The target is the cobalamin biosynthesis protein CbiX from unclassified Candidatus Riflebacteria, possibly just one domain of it.

Target sequence: MTTATYSLLVFHGSARETAGNAATSFADKLRSANCQRDFSICFLRGAEPVLDKAIATVIADGHKKLRLIPLFLLPGSHTSEEIPAIVERFRKENPAVEFEVCECLVHSPQFVDFVADQITRD

Starting nanobody, numbered sequentially like the target: QVQLQESGGGLVQAGGSLRLSCAASGNSISDYENGWYRQAPGKEREFVAGIDGGYTNYADSVKGRFTISRDNAKNTVYLQMNSLKPEDTAVYYCAAWSYSDDFDYWGQGTQVTVSS

The predicted pose of the binder on its target:
């Protein structure tokens, strides 16, 4: 049992292998950047594991604090409706588990800073 | 907007084959990525196969046994399921989505039961 937050990086996903490879490569880069907490990736569509199964697996592994990080640029029905509905089902089934669902990337001050840097760099 | 209807499910003995069809109406299926998902009783929904143009992706549990294809002229997506196992028993759902789209479309599901 751990008390640390376990993170799920939630991609939309695609049947195109290059999209899955990019997601895996991104996760590998995060591990190399000395990320100090456990995480894995999952997808809404087109690749495995699907979000529902990923949450179930993390809970079955004994994690009690889950943070869902939607790697979506803009909000939409997935972030406003689908993901919250899935999480709410798991909350009801697992009252001892804490869930946090992060906002989309455009709401992150750090993402704004990244884009501003790209605009202004030589 | 697209509406999806699955067909071709049924009861089959282990080792047998089935072909599922997903007929689309409304927009052309070729405007979307398409896929098949399944859910067994008491289990979470899982990915089976996806297709986008000439690109396909499969869950590890079905690779080499299942083939996804589509016929744009018939506006239909197919799932050929060979060497079926009892573990493949589930309701199978067809889906259509865009990588960046706000909406996904789902069929009603078709039952596949594989007896030992």

Nothing here was measured in a lab: every structure and every effect on binding is a computed prediction.

Round 1 makes the substitution A59K in the binder's CDR2, and predicted binding is weaker. The alanine only grazes the target's E48. A lysine might be expected to pair with that acid, but the complex can no longer be modelled with confidence, so the starting sequence remains the working design.

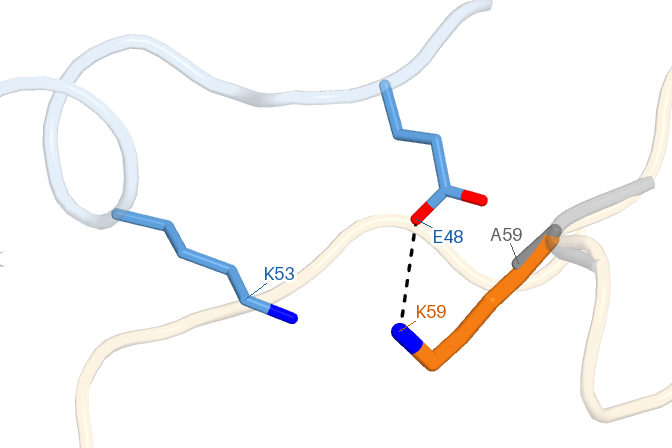
A59K near the target's E48 and K53, with the old side chain in gray, the new one in orange and target residues in blue. Each close-up shows one of several predicted models, with close polar atoms joined by dashes; a bond that most other predictions lack is treated as absent in the text.

Round 2 tries Y99E in CDR3, which is computed to be favorable. The tyrosine lies against the target's G13 and S14, while the glutamate rests on its H12. Elsewhere, the binder's Y37 loses contact with target R45, its W97 leaves target H12, and its own R45 loses a salt bridge to target E82. These shifts do not readily explain the gain. Y99E enters the working design.

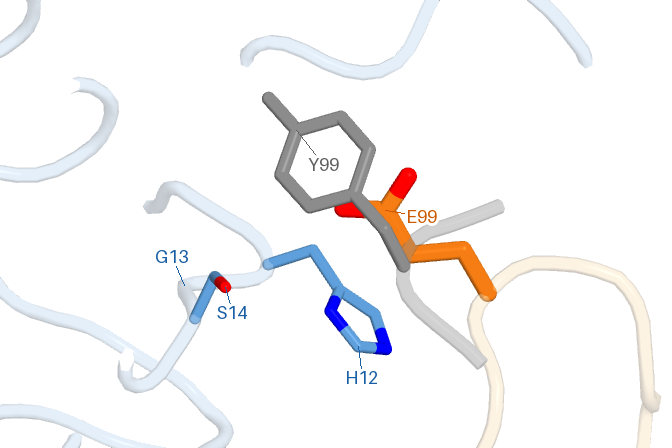
Y99E with the target's H12, G13 and S14.

Round 3 combines I51W and A59R in CDR2 with W97Q in CDR3, and the result is predicted to bind far worse. The binder's I51 and A59 only brush the target's A15 and E48, whereas W97 sits against its R45 and G46. Losing that broad aromatic surface could be costly, as could the added bulk in CDR2. With no reliable model of the variant, the causes cannot be separated, and all three are dropped.

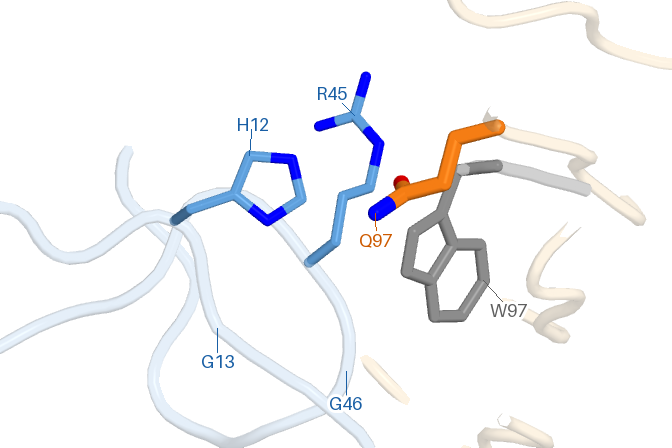
W97Q with the target's H12, G13, R45 and G46.

In round 4, the CDR2 substitution G50F scores far below the working design. The glycine makes only slight contact with the target's A15, and with phenylalanine there is no trustworthy placement of the binder. The likely reading is that the target's loop comes too close to leave room for a ring. G50 stays.

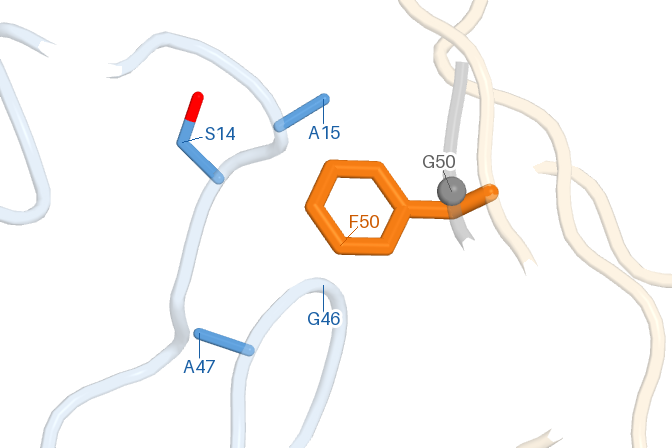
G50F with the target's S14, A15, G46 and A47.

Round 5 pairs E33M in CDR1 with Y55Q in CDR2, and predicted binding is much weaker. The binder's E33 nestles against target S14 and hydrogen-bonds to it and to the backbone of A15, while Y55 leans on target R16. Methionine is a poor substitute for a carboxylate as a hydrogen-bond acceptor, and glutamine lacks the tyrosine's ring. The modelled complex is too uncertain to show which matters more, and neither substitution is kept.

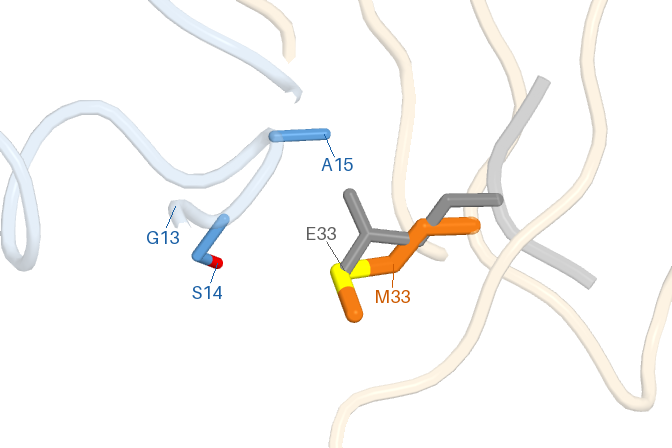
E33M with the target's G13, S14 and A15.

Round 6 tests E33V alone, and it is computed to be strongly unfavorable. Valine's short, nonpolar side chain cannot form the glutamate's hydrogen bonds to the target's S14 and A15, and no dependable binding mode emerges. Because nothing else changes, this points to E33 as an anchor, probably through those polar contacts. The glutamate is retained.

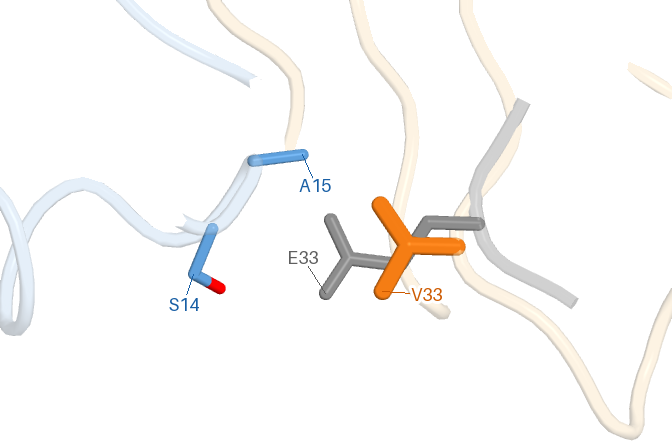
E33V with the target's S14 and A15.

Round 7 introduces E33K and G50P together, and the pair is predicted to weaken binding greatly. Lysine puts a positive hydrogen-bond donor where an acceptor served the target's S14 and A15. Proline constrains the backbone and adds a ring where glycine sat near that same A15. Either could account for the loss of a well-defined complex, and the working design is unchanged.

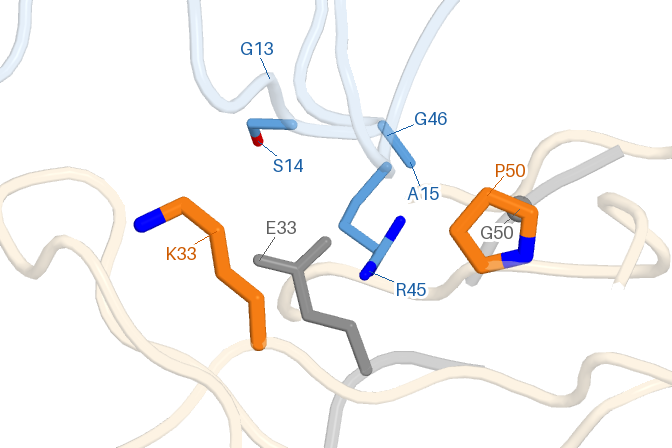
E33K and G50P with the target's G13, S14, A15, R45 and G46.

Round 8 makes G53D in CDR2 and F103Y in CDR3, and predicted binding is stronger. Neither original residue has a consistent contact with the target. The new D53 forms a salt bridge with target R16, Y103 just reaches target S77, and the binder's W97 regains target H12. The charge pair is a plausible source of the gain, though the two substitutions are not tested apart. Both are carried forward.

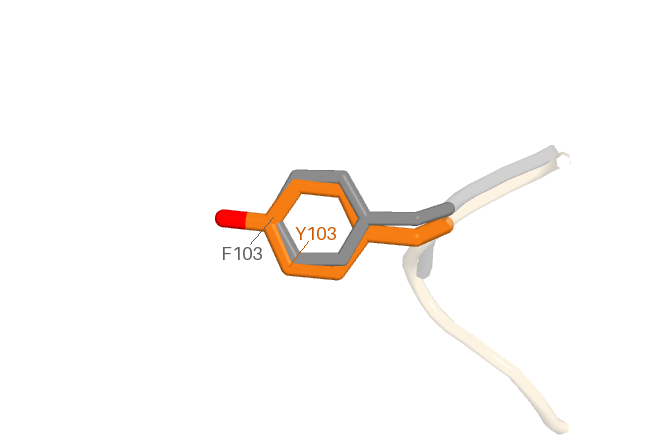
F103Y, with no target residue near enough to be drawn.

With E33Y and Y55V in round 9, the binder scores far below the working design. Tyrosine has a hydroxyl, but it is bulky, uncharged and unlikely to reproduce the glutamate's hold on target S14 and A15. Valine also offers target R16 less surface than Y55 does. The prediction gives no firm arrangement to inspect, and losing E33 could be enough on its own. Both are discarded.

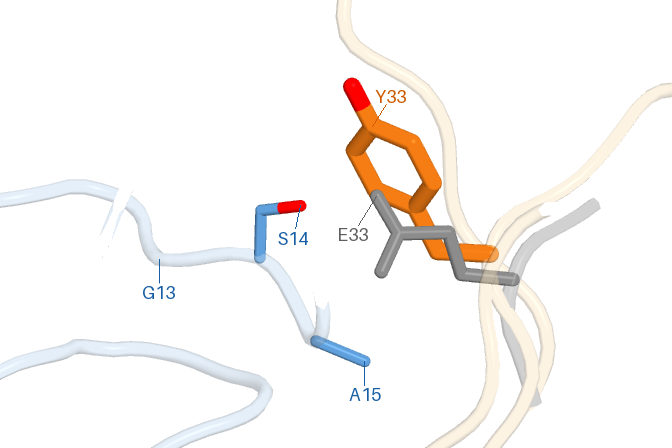
E33Y with the target's G13, S14 and A15.

Round 10 brings D104T to CDR3, which is predicted to weaken binding. The aspartate forms a salt bridge with target R45, although it also lies near the like-charged target E82. Threonine still touches that arginine and hydrogen-bonds to it, but the charge pairing is gone. The binder's D102 gains contact with target G76, while W97 and E99 both leave target H12. The salt bridge seems to be worth more than relief from the nearby acid, so D104 stays.

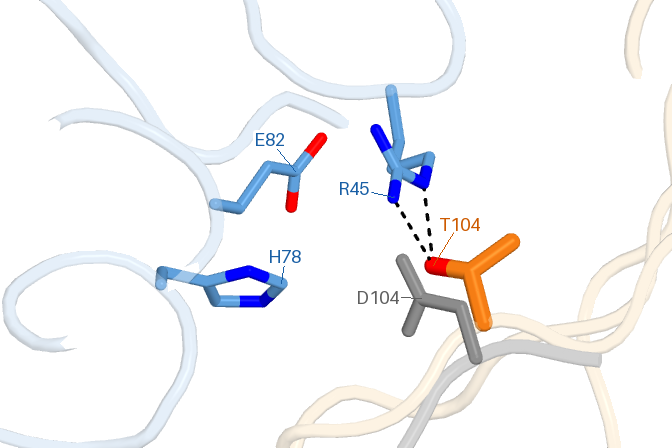
D104T with the target's R45, H78 and E82.

Round 11 changes CDR2 with Y55D, and this variant is predicted to bind better. Like the tyrosine, the aspartate rests against target R16. The arginine also changes salt-bridge partners, from the binder's D53 to its E33. More negative charge around R16 may be what helps, even though D55 forms no salt bridge itself, and an aromatic ring appears dispensable here. Y55D joins the working design.

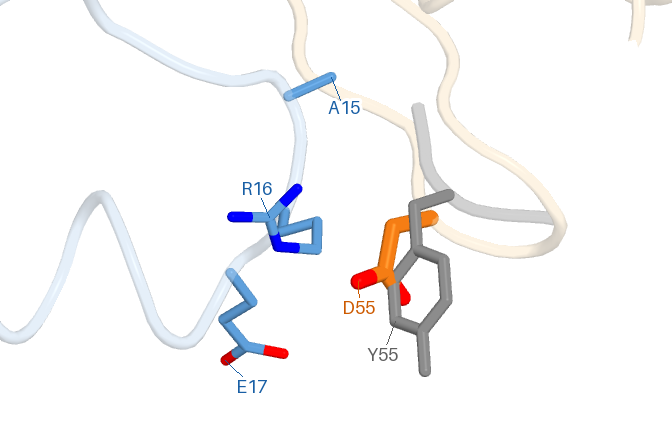
Y55D with the target's A15, R16 and E17.

In round 12, D102N in CDR3 is computed to be highly unfavorable. The aspartate fits against target S77 in a hydrogen-bond network involving both side chains and backbone. Asparagine is almost the same size, yet the binder no longer settles into a credible position. This suggests that the site needs the charge or both acceptor oxygens of a carboxylate, and D102 is kept.

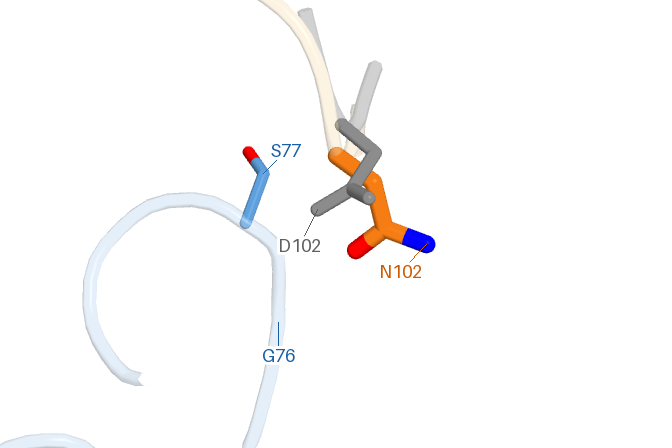
D102N with the target's G76 and S77.

Round 13 tries A59L, and predicted binding is far weaker. Leucine makes fuller contact with target E48 than alanine does, but the neighboring binder residue D60 loses its backbone hydrogen bond to that glutamate. Pressing a hydrophobic group against an acid at the cost of a hydrogen bond looks like a poor exchange. The alanine remains.

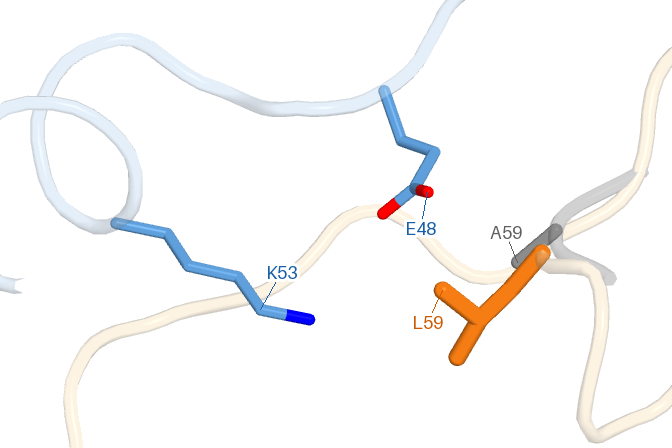
A59L with the target's E48 and K53.

Round 14 combines the reversion D53G with E99I, and it scores below the working design. At this stage the binder's D53 has no persistent target contact and E99 only skims target R16, and neither replacement engages the target. The binder's E33, however, loses its salt bridge to R16. Removing two acids may make the area less attractive to the arginine, though their separate shares are unknown. Both acids stay.

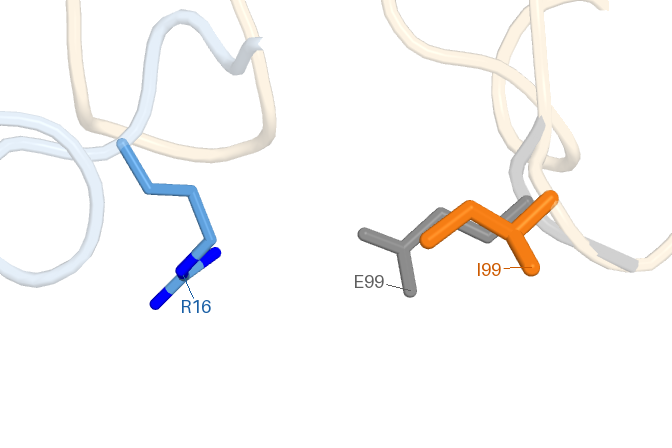
E99I with the target's R16.

Round 15 makes D52G and G54S in CDR2 along with D101E in CDR3, and the set is predicted to strengthen binding. The binder's D52 gives up its salt bridge with target R16, leaving a glycine that lightly touches target A15. Positions 54 and 101 have no lasting target contact before or after. The gains appear elsewhere: the binder's D55 hydrogen-bonds to the backbone of target E17, and Y103 settles against target S77 and hydrogen-bonds to E81. The loops may be seating differently, but no single substitution can be credited. All three are carried forward.

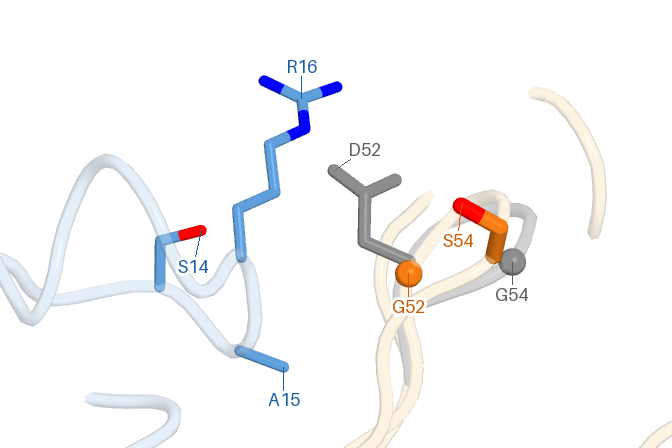
D52G and G54S with the target's S14, A15 and R16.

Round 16 applies G50L, D55N and D102N, and the variant is predicted to bind much worse. Leucine adds bulk near target A15. The asparagines remove the charge from D55, which meets target R16 and E17, and from D102, which meets target G76 and S77. No convincing complex is obtained. D102N alone already carries a large predicted penalty, so little can be learned about the other two, and none is kept.

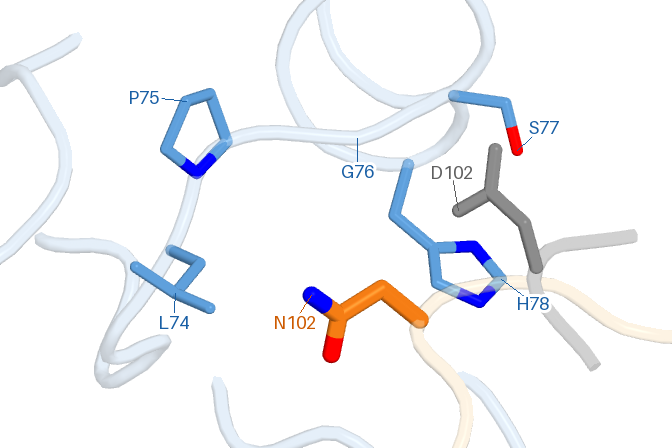
D102N with the target's L74, P75, G76, S77 and H78.

In round 17, G50Y scores far below the working design. As with phenylalanine, a ring in place of the glycine beside target A15 leaves the binder's placement uncertain, and the added hydroxyl does not rescue it. Lack of space would fit every replacement tried here, although only the two aromatics are tested alone. G50 is retained.

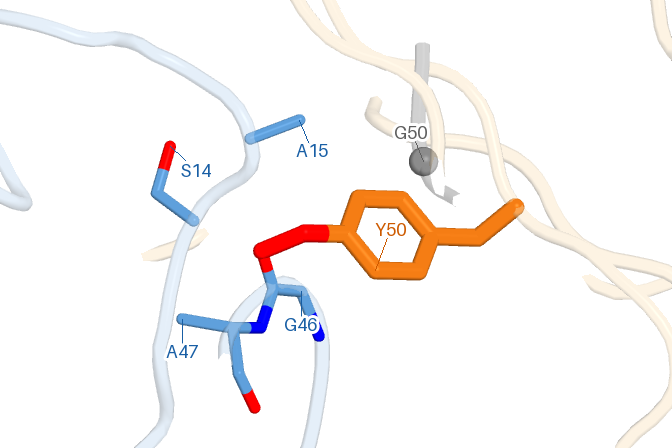
G50Y with the target's S14, A15, G46 and A47.

Round 18 tests A59V, which is computed to be very unfavorable. Valine presses against target E48, while the binder's framework residue E44 loses contact with target K53 and A56. Taken with the lysine and leucine results, this suggests that side chains larger than alanine disturb how the binder sits, whether they are charged or hydrophobic. A59V is set aside.

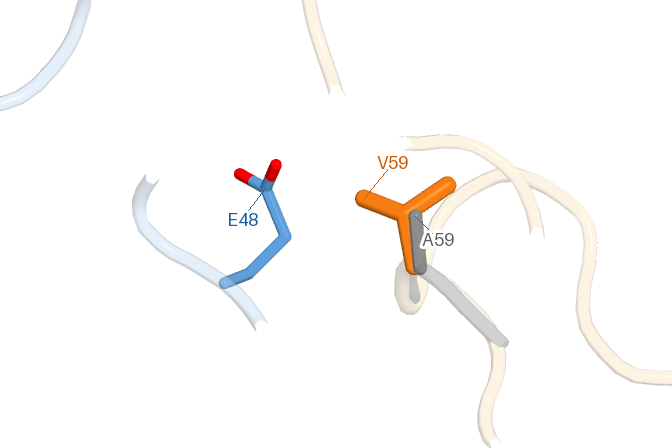
A59V with the target's E48.

The best design overall is the one from round 15, carrying D52G, G53D, G54S, Y55D, Y99E, D101E and F103Y. Its interface is modelled with confidence, and it is predicted to bind far better than the starting nanobody.

Final sequence: QVQLQESGGGLVQAGGSLRLSCAASGNSISDYENGWYRQAPGKEREFVAGIGDSDTNYADSVKGRFTISRDNAKNTVYLQMNSLKPEDTAVYYCAAWSESEDYDYWGQGTQVTVSS

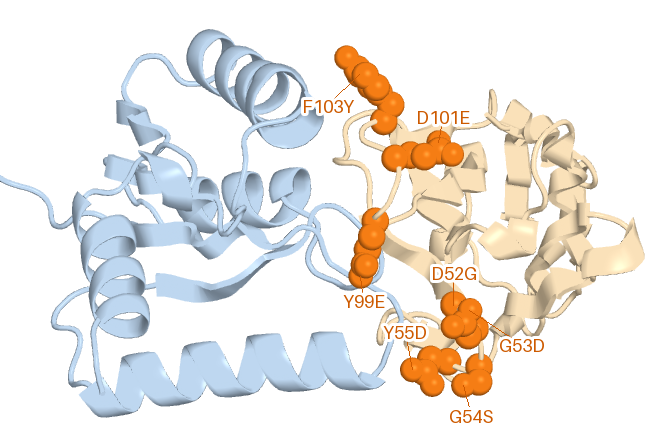
The final complex, with the target in pale blue, the binder in pale orange and the side chains that differ from the start as orange spheres.

For this target, the predictions favor carboxylates at three binder positions: E33 for the target's S14 and A15, D102 for its S77, and D104 for its R45. They also favor an acidic surface around target R16, where the final D53 forms a salt bridge and D55 lies alongside, reaching the backbone of E17. Not every acid is needed, since the best design does without the binder's D52. Glutamate is preferred to tyrosine at binder position 99, although it has no steady contact in the final model.

Aromatic residues supply much of the remaining contact. The binder's W97 covers target H12, R45 and G46, and Y103 meets target S77 and E81, though neither is tested alone. In the framework, Y37, F47 and W106 lie along the target's loop from R45 to V50, while the binder's E44, R45 and E46 form salt bridges with target R89, with D52 and E82, and with K53, respectively. These framework residues are never varied, so their importance rests on the modelled contacts alone.

The predictions favor keeping the binder small at G50 and A59, where light contact with the target seems to mean little spare room. The changes to avoid are enlarging either residue and removing the acid at 33, 102 or 104, even with a replacement as similar as asparagine at 102.